A proline in an exposed loop is the most distinctive residue of this site on a bacterial response regulatory domain-containing protein. Flanked by a lysine and a phenylalanine, it lies beside a helix that presents valines, an isoleucine and a methionine, with charged and polar residues around the rim. All structures and binding effects described here were predicted rather than measured, and may be mistaken.

Target sequence: MYREDGISRDDHGKDGTGMTGPQVRTGAERNGTILLVEDSDVVREVIARMLENGGFDVHKASGGEKALSLLRSGDVPFDLLLIDVVMPEMSGVELADRVASEHPETRILFMTGHSDDMVSGKGMLGGNREYIGKPFSQGEILEKVRVILSR

Starting minibinder, 63 residues: MRKRKSKRERRRERLIRRLLEIARWRAYFLEHNPEDGPGYAEMLEIMERVFREYVRELRRLAR

The binder's first helix placed W25 between the target's helix (V43, V46, I47, M50) and its loop (K134, P135, F136). Binder Y28 lay along that loop, while R18 reached target D39 and S40. The second helix ran across target V42, E45, V46 and R49. Each design was made from the best one so far, the incumbent, and compared with it. All mutations refer to the binder.

Y28R+F29L was computed to be about neutral. In the first helix, R28 kept the tyrosine's contacts with target P135, F136 and S137 and replaced its hydrogen bond to E140 with a salt bridge. L29, like the phenylalanine, only grazed the target. The pose shifted and hydrogen bonds to target Q138 were lost, so gains and losses may have cancelled. The starting design remained the incumbent.

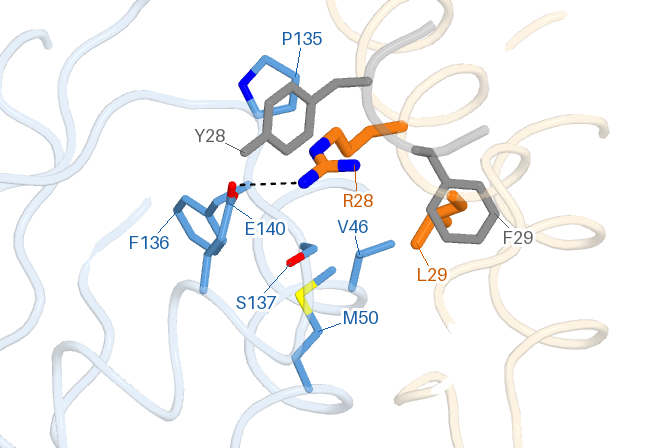
Y28R+F29L near target V46, M50, P135 and E140, with old side chains in gray, new ones in orange and target residues in blue. These views use one predicted model apiece and draw its polar contacts as dashes; the text follows the consensus of the predictions, so the two can differ.

I22V+Y28V came out far behind in the prediction. The variant could not be placed reliably on the target. I22 had rested against target V42, and Y28 had covered the P135 loop and bonded to E140. Shortening both to valine plausibly weakened two separate footholds of the first helix.

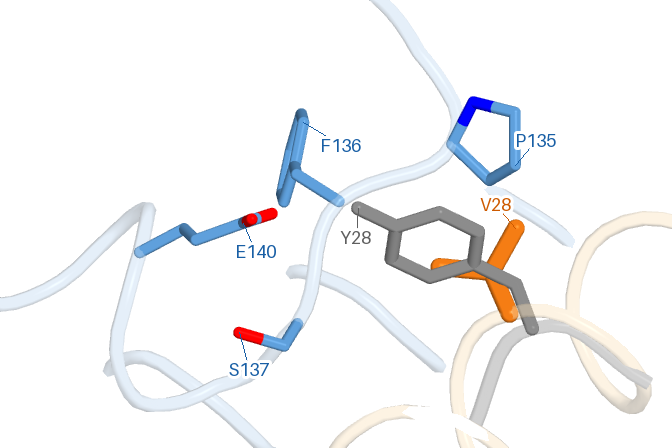
Y28V, laid onto the earlier design's pose, beside target P135, F136, S137 and E140.

E42V+M43A, in the second helix, was computed to be unfavorable. Binder E42 had formed a salt bridge with target R49, and M43 had lain across target V46, R49 and M50. Their replacements made only glancing contact, and the pose moved. Valine cannot pair with a charge and alanine has little reach, so either could have contributed.

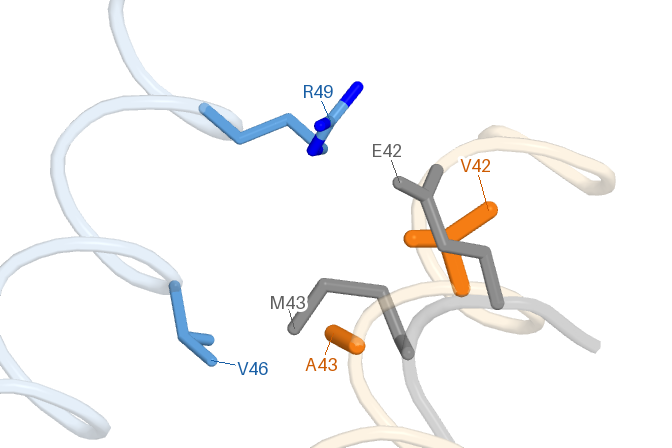
E42V+M43A near target V46 and R49, with the old binder laid onto the new pose.

R18V+E21M+Y28L was computed to be strongly unfavorable. No dependable binding pose emerged. Binder R18 and E21 had both hydrogen-bonded to target S40, R18 had also paired with D39, and Y28 had bonded to E140. Three nonpolar replacements could supply none of these bonds, which may have left the helix poorly registered at both edges of the site.

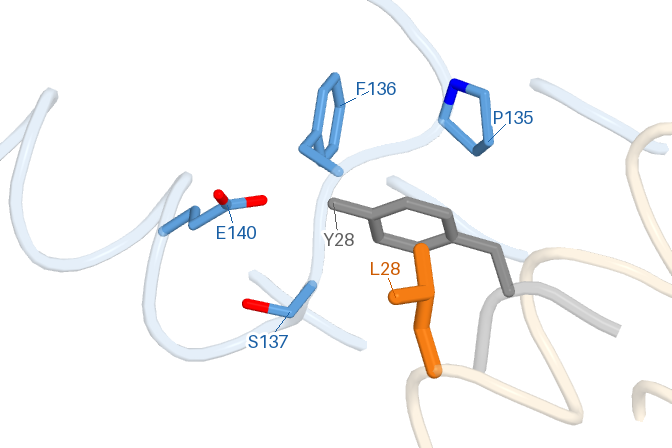
Y28L beside target P135, F136, S137 and E140.

R18E+G39F came out ahead in the prediction and became the incumbent. In the second helix, glycine had scarcely reached target N53, whereas F39 lay against target R49 and M50. Binder F29 also settled onto target V46 and M50, and Y40 bonded to the backbone of target Q138. E18 kept the hydrogen bond to S40 but exchanged the D39 salt bridge for a nearby like charge. Added nonpolar burial is a plausible source of the gain, although neither mutation was tested alone.

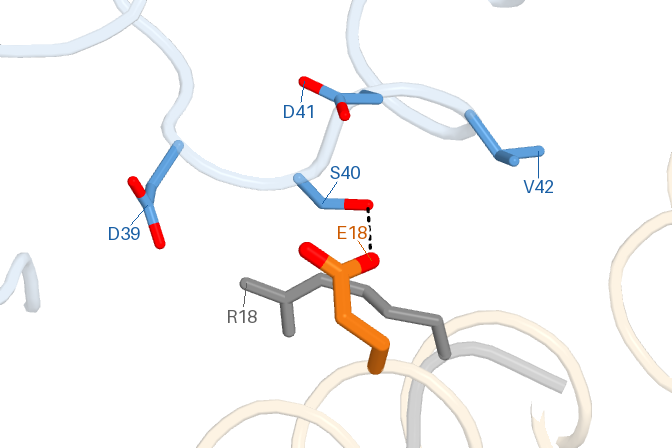
R18E beside target D39, S40, D41 and V42.

E21D+Y28K left the prediction essentially level and was not kept. The shorter D21 lost the salt bridge that E21 now made with target K134 and only brushed V43. K28 followed the P135 loop and formed a salt bridge with target E140. As with arginine, a long basic side chain appeared able to stand in for the tyrosine.

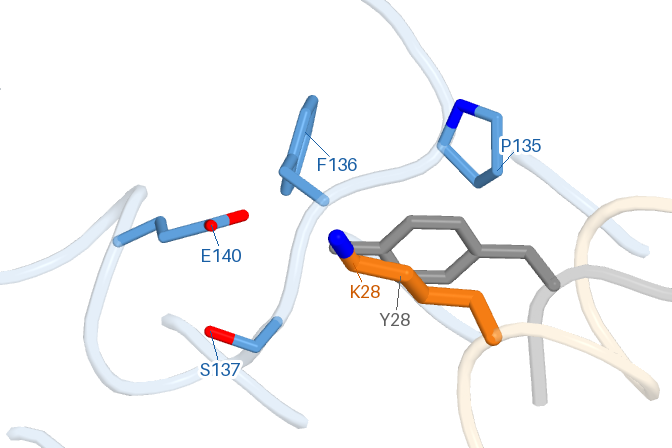
Y28K beside target P135, F136, S137 and E140.

R14E+E18Q+Y28W was computed to be unfavorable. Binder R14 had been in marginal contact with target D39 and D41, and E14, sharing their charge, made no lasting contact. Q18 lost the hydrogen bond to S40. W28 still covered the loop but did not bond to E140. The loss of polar contacts at both edges probably mattered, though their shares could not be separated.

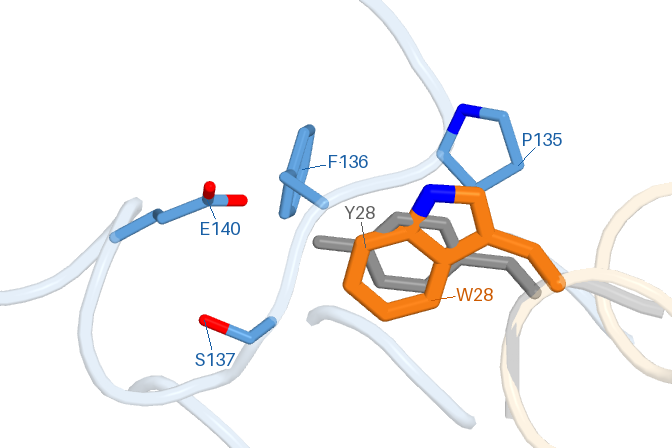
Y28W beside target P135, F136, S137 and E140.

E18K+R24K fell behind in the prediction. K18 gave up the hydrogen bond and packing with target S40 and only skimmed D39, despite their opposite charges. K24 stayed peripheral to target P135, and binder Y40 lost its bond to Q138. Together with the glutamine variant, this suggested that engaging S40 mattered more at position 18 than complementing the nearby charge.

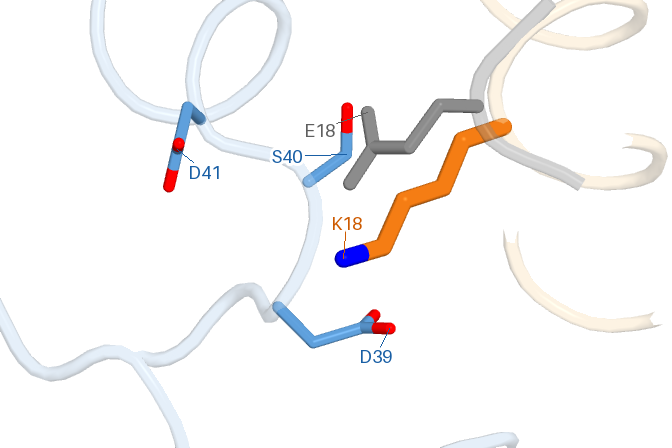
E18K beside target D39, S40 and D41.

R24E+F29L+Y40F was computed to make little difference, and the incumbent stood. Position 24 remained in slight contact with target P135 despite the charge reversal. L29 kept target M50 but not V46, binder F39 lost M50, and F40 lacked the hydroxyl that had bonded to target Q138. These contacts appeared dispensable in this combination.

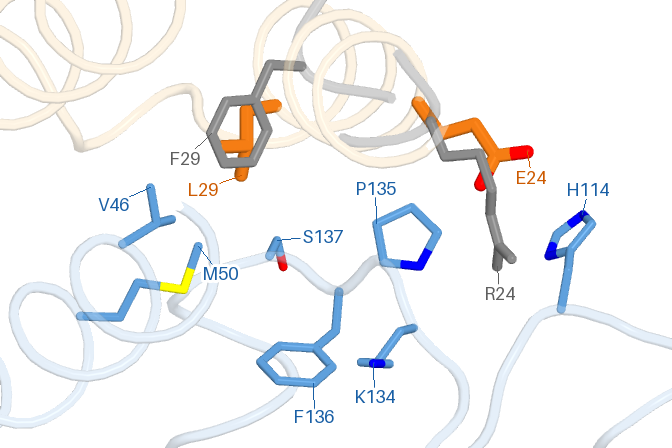
R24E+F29L near target V46, M50, H114 and the K134 to S137 loop.

W25Y+Y40N came out behind in the prediction. Tryptophan had spanned the target's helix and loop, whereas Y25 retained only V43 and P135 and lost V46, I47, K134 and F136. N40 lost the bond to target Q138, but the preceding design had tolerated that loss. The smaller ring at the center of the site was therefore the likelier cause.

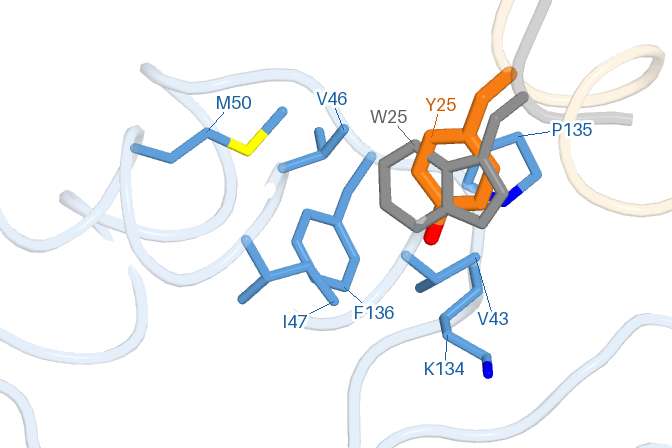
W25Y among target V43, V46, I47, M50, K134, P135 and F136.

I22V+A62L was computed to be unfavorable. V22 still rested on target V42, and position 62, near the end of the second helix, stayed clear of the target. The contacts did not explain the result. Slightly looser packing or valine's lower helix propensity may have contributed.

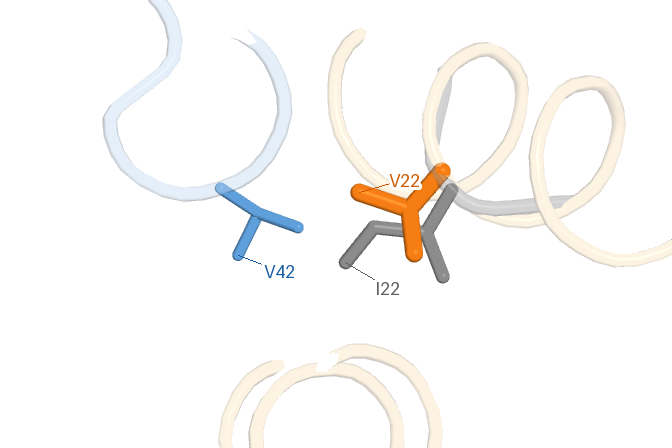
I22V beside target V42.

For R24K+W25Y+M43V, the computed effect was strongly unfavorable. Y25 again reached only target V43 and P135, and K24 remained marginal. Binder V43 held target V46 but lost the methionine's contact with R49. The drop exceeded that of the earlier W25Y design, consistent with a further cost from placing a short, branched residue in the second helix.

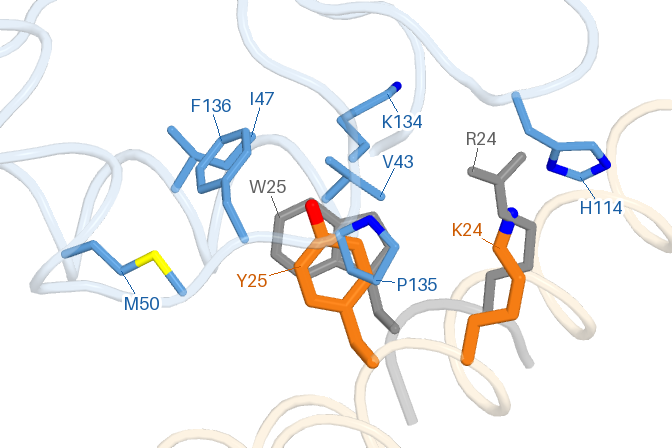
R24K+W25Y near target V43, I47, M50, H114, K134, P135 and F136.

D36K+F39Y came out behind in the prediction. In the binder's connecting loop, K36 lost the aspartate's faint contact with target Q138. Y39 lay against target N53 instead of R49 and M50, while binder F29 lost V46 and Y40 lost its bond to Q138. The added hydroxyl may have drawn the ring toward the polar rim and loosened the neighboring packing.

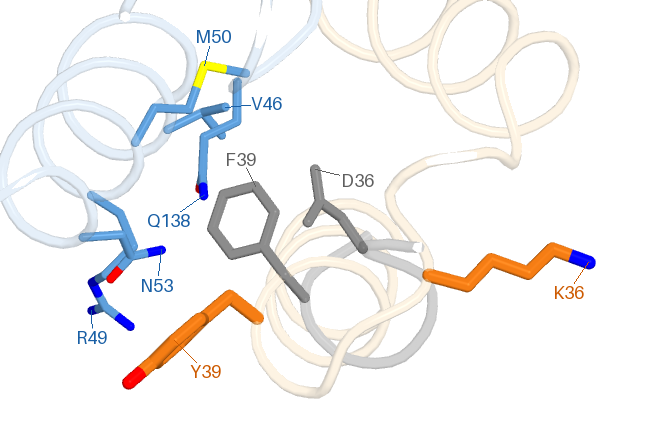
D36K+F39Y near target V46, R49, M50, N53 and Q138.

M1S+E21H+I46L was computed to be favorable, and this design became the incumbent. H21 kept the contact with target V43 but gave up the K134 salt bridge. In the second helix, L46 lay against target R49, where the isoleucine had no longer made lasting contact. Binder E18 gained a hydrogen bond to the backbone of target V42, and position 1 stayed away from the interface. Better seating of both helices could explain the gain, but no single mutation could be credited.

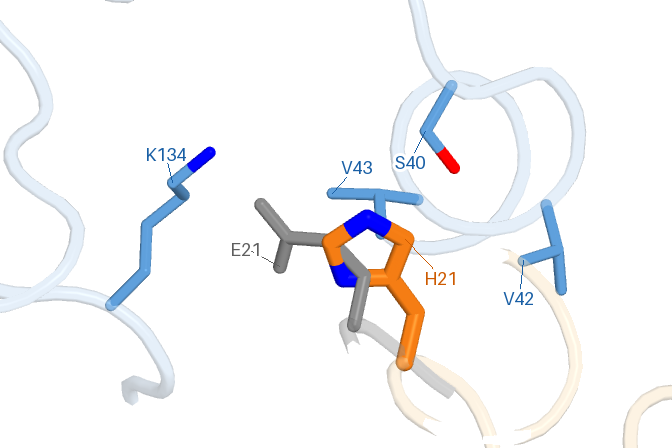
E21H beside target S40, V42, V43 and K134.

I22F+F29Y finished far behind in the prediction. The larger F22 made only slight contact with target V42, and Y29 lost the phenylalanine's hold on target V46 and M50. A ring probably fitted poorly where isoleucine had sat, and a hydroxyl would be costly to bury against the nonpolar helix face.

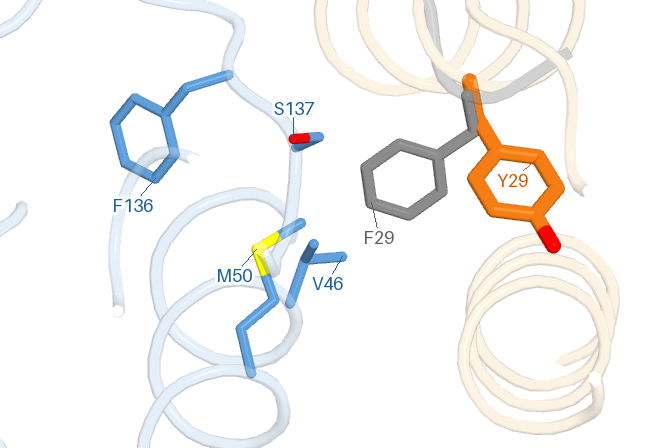
F29Y near target V46, M50, F136 and S137.

P38G+E57A was computed to be unfavorable. Neither second-helix position had steady contact with the target before or after, so any effect was presumably indirect. Binder H21 gained target S40, but E18 lost its bond to the V42 backbone, W25 lost target M50 and F39 lost N53. Replacing a rigid proline with glycine near the start of the helix may have loosened the scaffold.

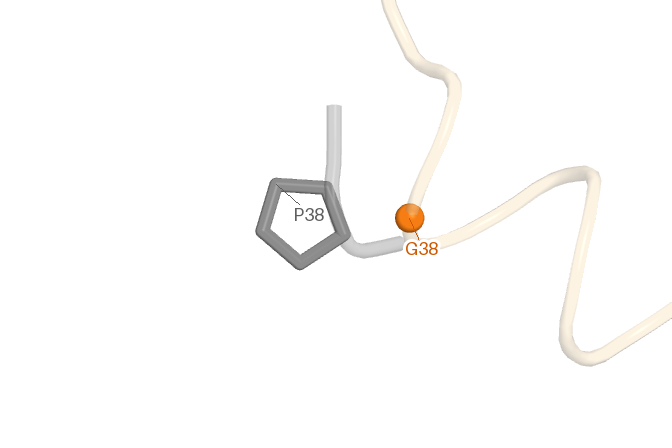
P38G, with no target residue close enough to be drawn.

R24Y+F29M came out well behind in the prediction, by a large margin. Y24 only grazed target P135, against which the arginine had rested in this incumbent. M29 made weak contact with target V46 and M50, and binder L46 and M47 lost target R49 and V46, respectively. A flexible methionine may have supported the neighboring helix less well than the ring, although the tyrosine could also have been responsible.

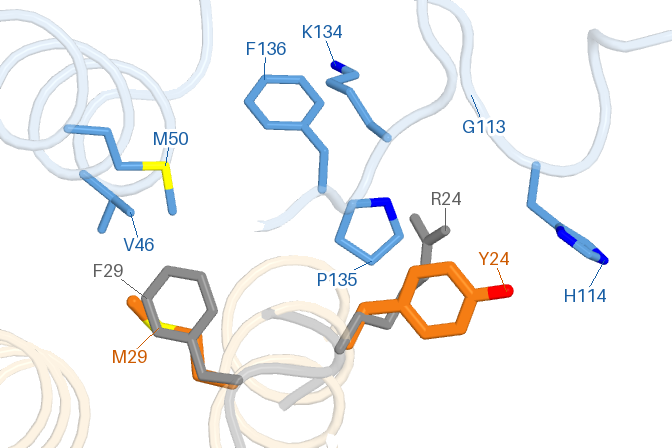
R24Y+F29M near target V46, M50, G113, H114, K134, P135 and F136.

The best design overall combined R18E+G39F with M1S+E21H+I46L. It came out far ahead of the starting design in the prediction, and its interface was modelled with confidence.

Final sequence: SRKRKSKRERRRERLIRELLHIARWRAYFLEHNPEDGPFYAEMLELMERVFREYVRELRRLAR

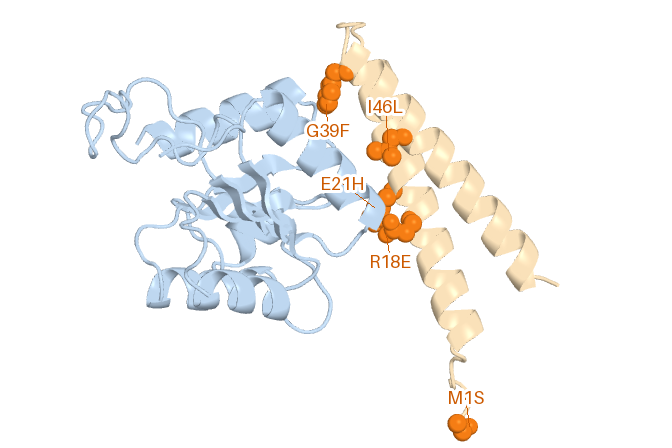
The whole final complex, with the target in pale blue, the binder in pale orange and side chains that differ from the start as orange spheres.

For this target, the predictions favored a nonpolar center built around binder W25, whose large ring bridged the target's helix and the P135 loop. Around it they favored isoleucine at 22 against target V42, phenylalanine at 29 against target V46 and M50, and phenylalanine at 39 against target R49 and M50. Binder M43, L46 and M47 completed the cover over target V46 and R49. Leucine was tolerated at 29.

At the rim, the predictions favored side chains that reached a polar partner. Binder E18 bonded to target S40 and the backbone of D41 and V42, while R14 paired with D41 and H21 rested on target V43. Position 28 needed to follow the loop and engage target E140, as tyrosine, arginine and lysine all did. The salt bridge to target K134 and the hydrogen bond to Q138 appeared optional.

The predictions disfavored designs with a smaller ring at 25, shorter side chains at 43, valine or phenylalanine at 22, tyrosine at 29 or 39, methionine at 29, or glycine at 38. The same held for designs that lost the bonds to target S40 from position 18 or to E140 from position 28. Because every mutation was made alongside others, these preferences remain inferences from combined changes.